User: The target is a HicA family toxin of a type II toxin-antitoxin system from Bradyrhizobium: MSQIDKLKDSFGDCRGTYRYRDFERLITAMGFAQLRAGKTGGSRRKFMHGMTKSMIFLDEPHDGEMRPAMVRRLQEQLENLGLL

The starting binder is an antibody Fv: VH: DVQLQESGPSLVKPSQTLSLTCSVTGDSAGIWLISWIRKFPGNRLEYMGYVNRSGNTNYNPSLKSRISITRDTSKNQYYLDLNSVTTEDTATYYCANSDFDYWGQGTLVTVSA VL: DIVLTQSPATLSVTPGNSVSLSCRASQSVGKFFHWYQQKSHESPRLLIKYISQSQSGIPSRFSGSGSGTDFTLSINSVETEDFGMYFCQQLLGTPPTFGGGTKLEIK

This is the structural model for those sequences.
Amino acid sequence: MSQIDKLKDSFGDCRGTYRYRDFERLITAMGFAQLRAGKTGGSRRKFMHGMTKSMIFLDEPHDGEMRPAMVRRLQEQLENLGLL
Amino acid sequence: DVQLQESGPSLVKPSQTLSLTCSVTGDSAGIWLISWIRKFPGNRLEYMGYVNRSGNTNYNPSLKSRISITRDTSKNQYYLDLNSVTTEDTATYYCANSDFDYWGQGTLVTVSA
Amino acid sequence: DIVLTQSPATLSVTPGNSVSLSCRASQSVGKFFHWYQQKSHESPRLLIKYISQSQSGIPSRFSGSGSGTDFTLSINSVETEDFGMYFCQQLLGTPPTFGGGTKLEIK
Repeated sequence: MSQIDKLKDSFGDCRGTYRYRDFERLITAMGFAQLRAGKTGGSRRKFMHGMTKSMIFLDEPHDGEMRPAMVRRLQEQLENLGLL
Repeated sequence: DVQLQESGPSLVKPSQTLSLTCSVTGDSAGIWLISWIRKFPGNRLEYMGYVNRSGNTNYNPSLKSRISITRDTSKNQYYLDLNSVTTEDTATYYCANSDFDYWGQGTLVTVSA
Repeated sequence: DIVLTQSPATLSVTPGNSVSLSCRASQSVGKFFHWYQQKSHESPRLLIKYISQSQSGIPSRFSGSGSGTDFTLSINSVETEDFGMYFCQQLLGTPPTFGGGTKLEIK
């Protein structure tokens, strides 16, 4: 099982907080690239999938931990895209 | 390891439908969509379109009236149909994954009377 | 469609020398820009994605740079295995498009 497969399983199974850096690695491996690297919105982050043009928006947590509500929202979004 | 391989006829007559299959073998867990790309004589590459895991498609507007990309998840196969071909459709046809880091070997299709 | 213009069309180089290959987009493509190598009788090989991200297994002598509309693939100290075609690709516009290629050949 690859490192990315492990990240996919851990994020998909997550029911609490999740490390932002691990989430960022996961979606980068899925084909997302960050737009405008936080220069305009402080903690606001925008990612776009290069092929499908799907967008992910989130605020980067100050302590590096994504809260459960954000995790659930992003799990649902990735599932709807067929990526999770 | 993921392997992609194109198959289908190497010769098609004008006005017919060009039908190709992309077979995916090995560990396909990272395959989110399959794209079709063709290379014309003279080294011009053209993106044709994709089909994703959900069956959604996106086609190059220049081909939209003639192209269909489909899949059979039970066989892990992806299909390209290009209708009403002319000699200008002579090319090497490739399938590739979403990140373009896995490509098939390519199959040359000649359209000739 | 977004047009990518690669120059030069052919680049002759003696092994050991360094070269730069140019690709210019007809409008900004942001970071959605890749480089490929294609040797005779082979499929395209992704070298660099998102302007400057080298793929696993690509020699460090390959690097990408640029922004917006002007992009460069640099090959430091060309080796004999590097000869072949090089293509750029943009993925921001619909459809994705490729440049016409640069042939890298031995001088």

Where do they meet?

Model: Heavy-chain Trp32 rests on the target's helical Lys8 and Met30 and on Leu83. Heavy-chain Tyr47, Tyr50 and Phe100 gather around Met51, in a target loop, while light-chain Phe32 covers target Ala33, Leu35, Met48 and Gly50. Numbering is sequential along each chain, and residues without a chain label are the target's.

All structures and binding outcomes here are computed, not measured. Each mutant is built on and compared with the reference, the best design so far.

User: Does the mutant with heavy-chain Y50F and light-chain L92V bind more tightly than the reference?

Model: No, less tightly, the prediction says. Heavy-chain Tyr50 lies against Met51, and light-chain Leu92 grazes Met48 and Lys53. The mutant has no reliable pose, so the effects of removing the hydroxyl and shortening the leucine remain unclear.

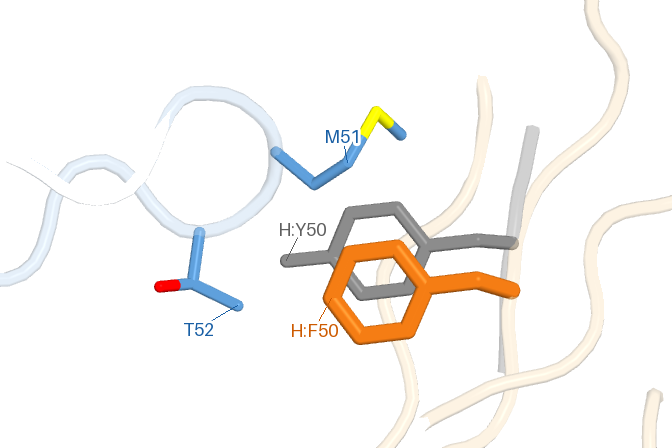
Heavy-chain Y50F near Met51 and Thr52, with the old side chain gray, the new one orange and target residues blue. Dashes in these pictures mark polar contacts in a single prediction; the text counts only contacts that most of the models share.

User: Would heavy-chain W32L, R53S and F100L make binding worse or better?

Model: Neither, as modelled. The leucines lose the aromatic rings' contacts, including Met30 and Met51. However, the serine, which brushes Leu81, removes a positive charge near Lys8, and light-chain Lys49 gains a hydrogen bond to the Thr28 backbone. Gains may offset losses, but the reference stays.

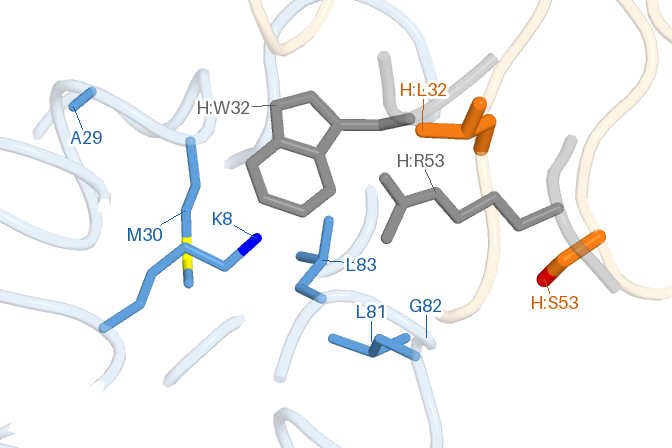
Heavy-chain W32L and R53S near Lys8, Met30, Leu81 and Leu83.

User: Is binding lower or higher after heavy-chain G30F?

Model: Essentially the same in the prediction. The glycine makes no lasting contact, and the ring only skims Asp5 and Lys8, probably burying too little to matter.

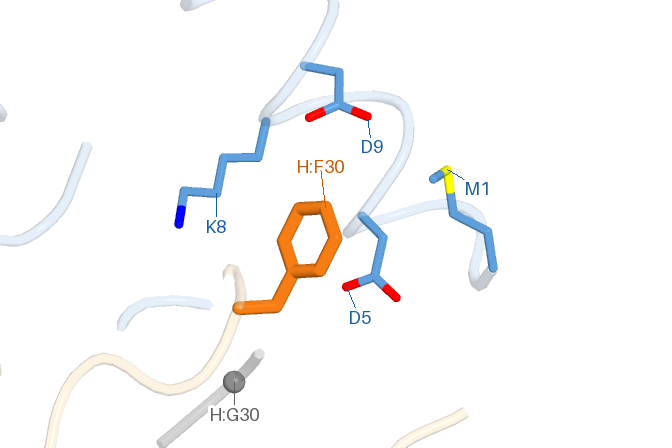
Heavy-chain G30F near Asp5, Lys8 and Asp9.

User: Should I expect heavy-chain S98R to boost binding?

Model: No, a decline is predicted. The serine lightly touches Met51, and arginine yields no dependable pose. A long, charged side chain may be hard to accommodate there.

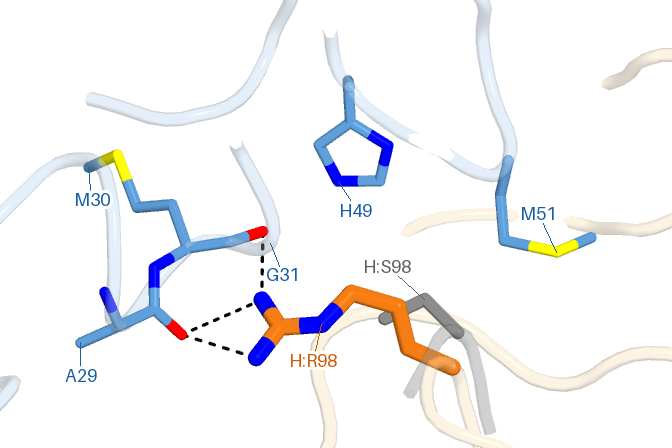
Heavy-chain S98R near Met30, His49 and Met51.

User: Do heavy-chain A29I and D99N with light-chain K31I give tighter binding?

Model: Yes, the computed binding is tighter, and this mutant becomes the reference. Glancing contacts turn firm. Heavy-chain Ile29 packs against Asp5, and light-chain Ile31 settles on hydrophobic Leu35, where lysine only brushed Gln34. Heavy-chain Asn99 hydrogen-bonds to the backbone of the target's Ala29, plausibly because its amide can donate to a carbonyl as aspartate cannot. No single replacement can take the credit.

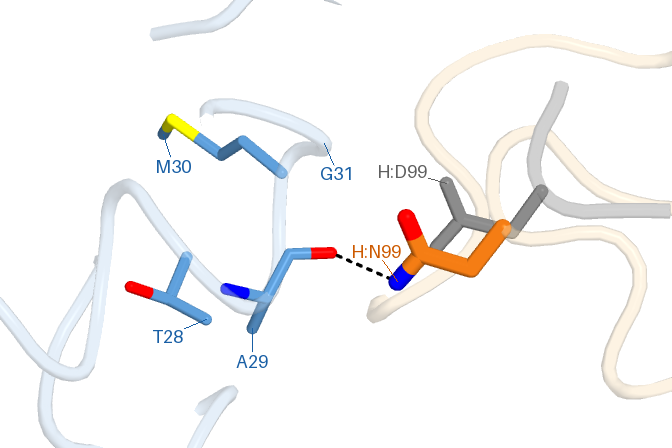
Heavy-chain D99N near target Thr28, Ala29, Met30 and Gly31.

User: Would heavy-chain L33I and N52M make the binder worse or better?

Model: Better, by prediction, so both carry forward. The isoleucine keeps leucine's contact with Met51, while methionine reaches Leu83 where asparagine had no steady partner. Heavy-chain Trp32 adds packing on Ile4 and Ala29 and moves its hydrogen bond from the backbone of Ala29 to that of Leu83. The pair seems to cover this hydrophobic patch more fully.

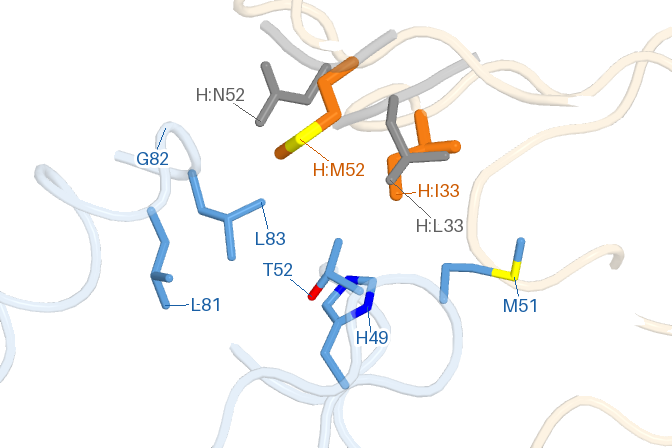
Heavy-chain L33I and N52M near Met51, Gly82 and Leu83.

User: Is binding lower or higher after heavy-chain I29V and light-chain I31P?

Model: Lower, as computed. Valine still meets Asp5, and proline keeps Leu35 and adds Ala33. The light chain gains other contacts too, but heavy-chain Trp32 loses Ile4, Leu26 and Ala29, which may outweigh them.

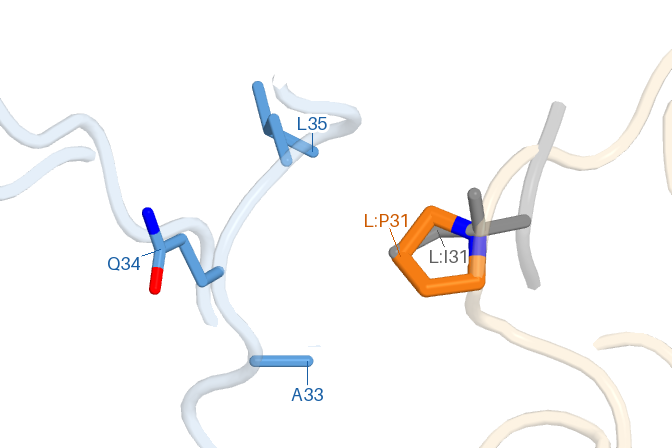
Light-chain I31P near Ala33, Gln34 and Leu35.

User: Should light-chain I31Q, Y50L and L92W boost binding?

Model: No, expect a large decline in modelled binding. Glutamine stays on Leu35 and tryptophan packs against the previously grazed Lys53, but leucine hardly reaches Ala33, where tyrosine rested. Heavy-chain Trp32 also loses Ile4, Ala29 and its hydrogen bond to Leu83, suggesting a disturbance across the interface.

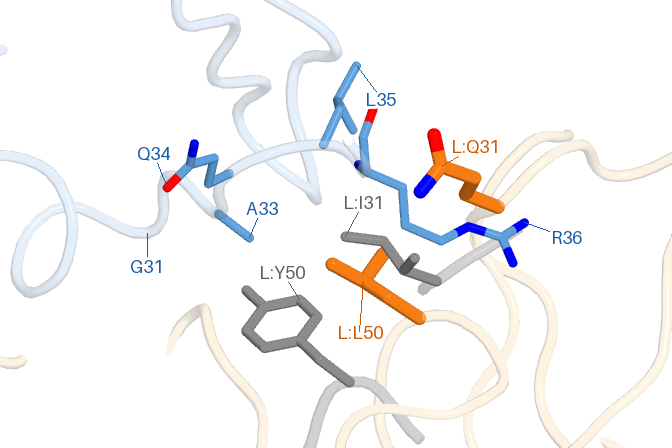
Light-chain I31Q and Y50L near Gly31, Ala33 and Leu35.

User: Does the light-chain L91A mutant bind more tightly than the reference?

Model: No, it is predicted to bind less tightly. Both residues hydrogen-bond to Lys53 through their backbone, so the contacts don't explain the drop. Leucine's bulk may support the surrounding loops.

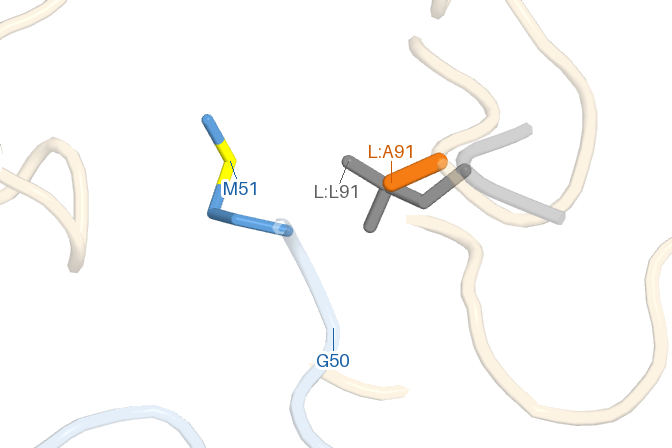
Light-chain L91A near Gly50 and Met51.

User: Would light-chain Y50W make binding worse or better?

Model: Worse, in the model. Either ring sits on Ala33, so the larger one finds no new partner, and heavy-chain Trp32 loses Leu26. The extra bulk may nudge the fit.

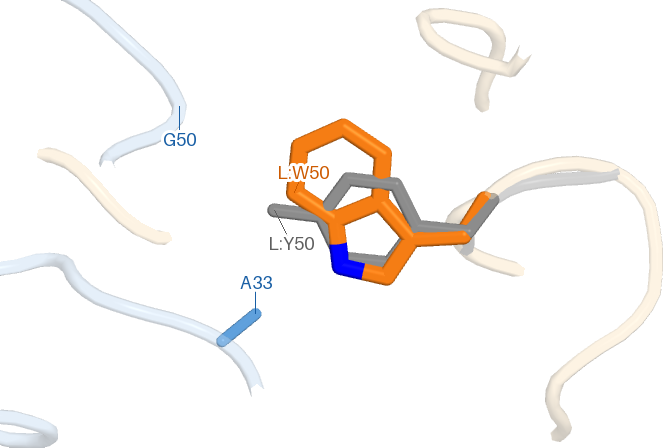
Light-chain Y50W near Ala33 and Gly50, with the old binder laid onto the new pose.

User: Is binding lower or higher after heavy-chain S98T?

Model: Predicted binding is higher, making this the new reference. Serine only brushes Met30 and Met51, whereas threonine packs against Met30. Its added methyl group probably fills a small hydrophobic gap.

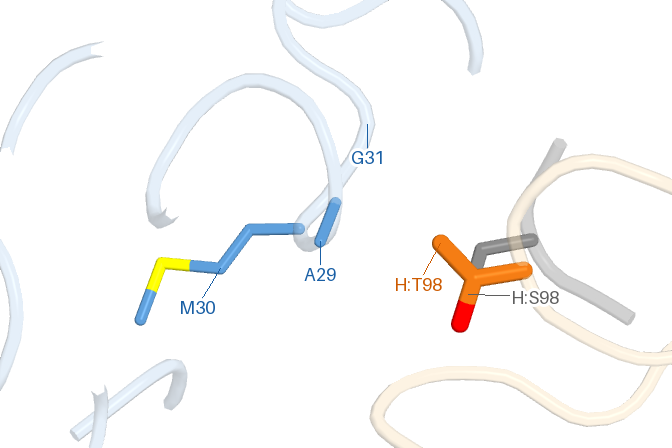
Heavy-chain S98T near target Ala29, Met30 and Gly31.

User: Should I expect a boost from light-chain L92A?

Model: No, the prediction is essentially unchanged. Leucine and alanine both just graze Lys53, so this side chain seems to contribute little. The reference keeps leucine.

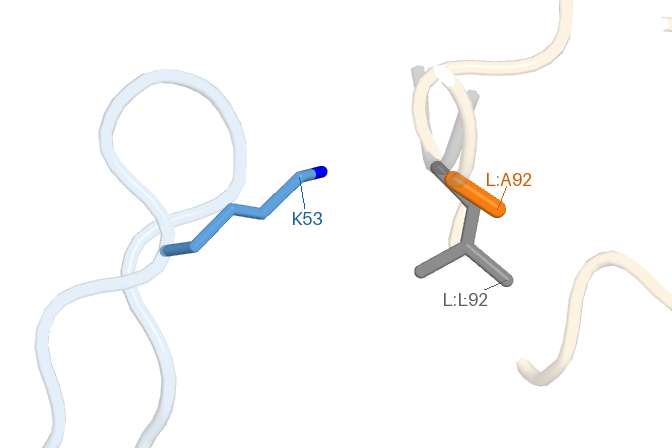
Light-chain L92A near Lys53.

User: Does the heavy-chain I29L mutant bind more tightly?

Model: No, about as tightly, as computed. Isoleucine lies against Asp5 and Lys8, leucine against Asp5 alone. The branching seems unimportant here, and isoleucine stays.

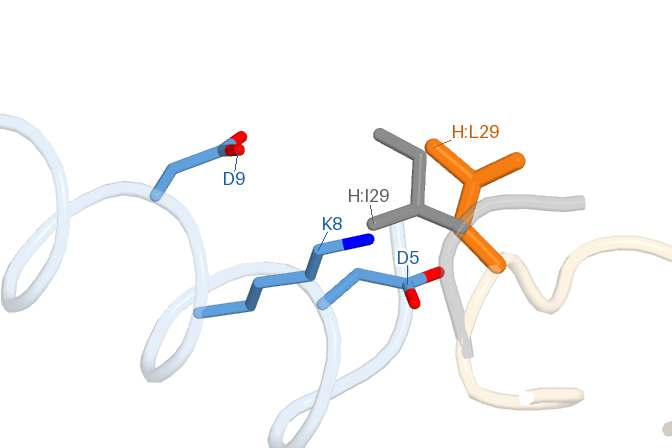
Heavy-chain I29L near Asp5, Lys8 and Asp9.

User: Would heavy-chain T98I and N99D with light-chain L92F be worse or better?

Model: Far worse, by prediction, and the pose shifts. Isoleucine leaves Met30 for His49, Met51 and Thr52. Aspartate bonds to His49, giving up asparagine's hydrogen bonds to the Thr28 and Ala29 backbone, while phenylalanine still only skims Lys53. Heavy-chain Trp32 loses Ile4, Lys8 and Leu26. New light-chain contacts at Thr28 and Gly31 apparently cannot compensate.

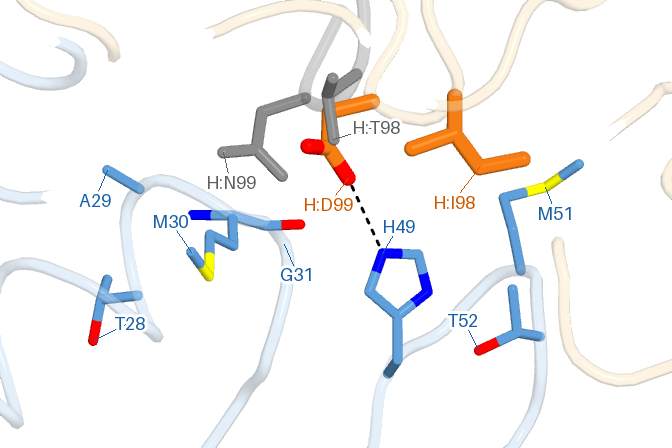
Heavy-chain T98I and N99D near Thr28, Ala29, Met30, His49 and Met51.

User: Is binding lower or higher after heavy-chain I33M and Y50I with light-chain F32L?

Model: Much lower, the model says. In the reference, both heavy-chain residues press on Met51, and the phenylalanine covers Leu35, Met48 and Gly50. No trustworthy pose emerges, so the loss cannot be traced to any one replacement.

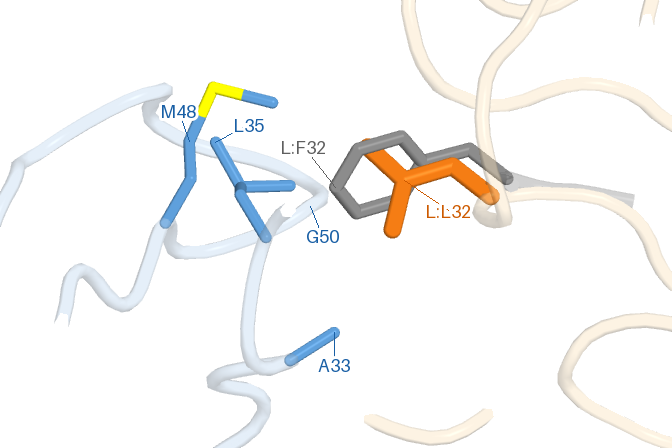
Light-chain F32L near Ala33, Leu35, Met48 and Gly50.

User: Should heavy-chain T98Y boost binding?

Model: No, a steep decline is predicted. Tyrosine keeps threonine's Met30 contact, adds Ala29 and Gly31, and hydrogen-bonds to the Ala29 backbone. But heavy-chain Trp32 loses Ile4, Leu26 and Ala29, as though the large ring crowds it out.

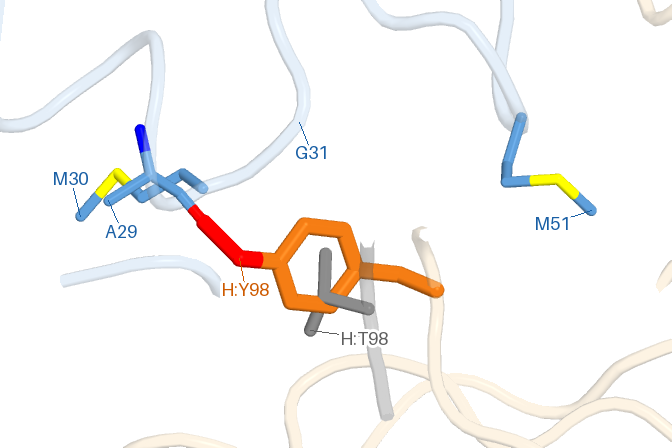
Heavy-chain T98Y near Ala29, Met30, Gly31 and Met51.

User: Does the light-chain F32M mutant bind more tightly than the reference?

Model: No, its modelled binding is weaker. Methionine holds Met48 but drops Leu35 and Gly50, and heavy-chain contacts with Ile4, Asp5 and Leu26 also go. A flexible side chain seems to span this surface less well than a flat ring.

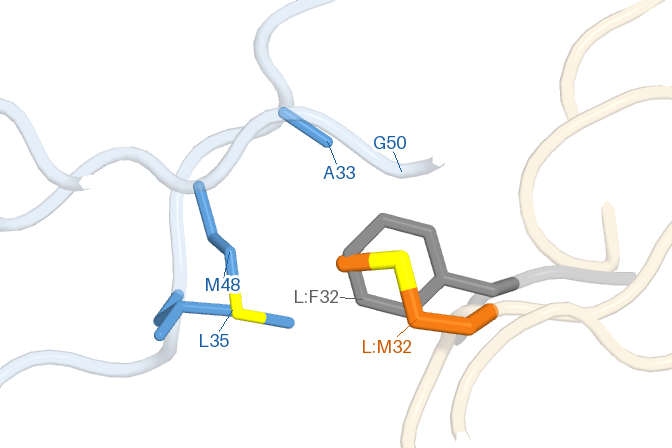
Light-chain F32M near Ala33, Leu35, Met48 and Gly50.

User: Would light-chain F32L and Y50P make the binder worse or better?

Model: Worse, as computed. Leucine keeps Met48 and Gly50 but trades Leu35 for Lys53, and proline loses tyrosine's hold on Ala33. Removing both rings probably leaves that strand poorly covered.

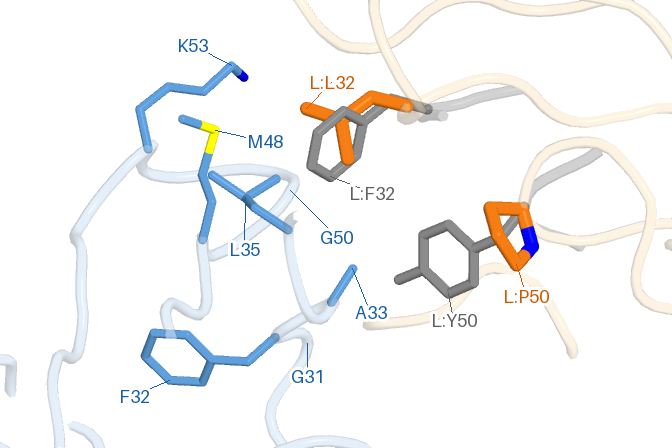
Light-chain F32L and Y50P near Ala33, Leu35, Met48 and Lys53.

User: Which design comes out best overall?

Model: The one carrying heavy-chain A29I, L33I, N52M, S98T and D99N with light-chain K31I. It is predicted to bind far better than the start, with a confidently modelled interface. Its sequence is: VH: DVQLQESGPSLVKPSQTLSLTCSVTGDSIGIWIISWIRKFPGNRLEYMGYVMRSGNTNYNPSLKSRISITRDTSKNQYYLDLNSVTTEDTATYYCANTNFDYWGQGTLVTVSA VL: DIVLTQSPATLSVTPGNSVSLSCRASQSVGIFFHWYQQKSHESPRLLIKYISQSQSGIPSRFSGSGSGTDFTLSINSVETEDFGMYFCQQLLGTPPTFGGGTKLEIK

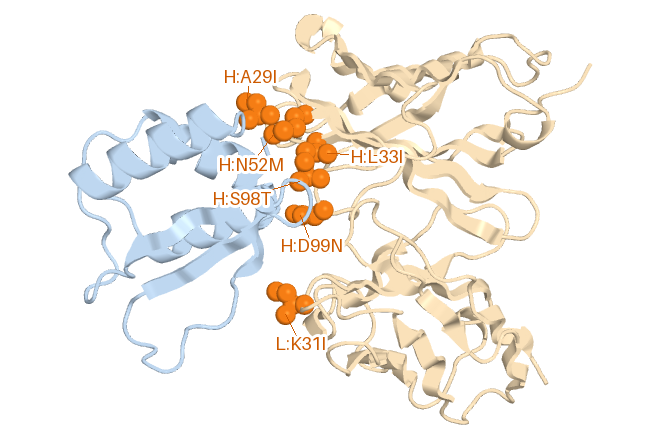
The final complex, with the target pale blue, the binder pale orange and side chains that differ from the start as orange spheres.

User: What does this target want from a binder?

Model: The predictions favor close hydrophobic cover of the patch formed by Ile4, Leu26, Ala29, Met30 and Leu83. Heavy-chain Trp32 spans it, with heavy-chain Met52 on Leu83 and a small threonine at heavy-chain 98 on Met30. Many weaker mutants loosen the tryptophan's contacts, although an early mutant replacing it alongside other changes holds level. Nearby, the best design offers the Thr28 and Ala29 backbone a neutral hydrogen-bond donor, heavy-chain Asn99, and isoleucine or leucine serves at heavy-chain 29 against Asp5.

Met51 is surrounded by the nonpolar surfaces of heavy-chain Ile33, Tyr47, Tyr50 and Phe100. On the light chain, the predictions favor Phe32 over Leu35, Met48 and Gly50, Tyr50 on Ala33, and leucine at 91, with Ile31 on Leu35 as part of a favorable combination.

They argue against arginine or tyrosine at heavy-chain 98 and, on the light chain, against methionine at 32, tryptophan at 50 and alanine at 91. Enlarging heavy-chain 30 or trimming light-chain 92 changes little, and new contacts that come at the cost of the hydrophobic patch tend to lower predicted binding.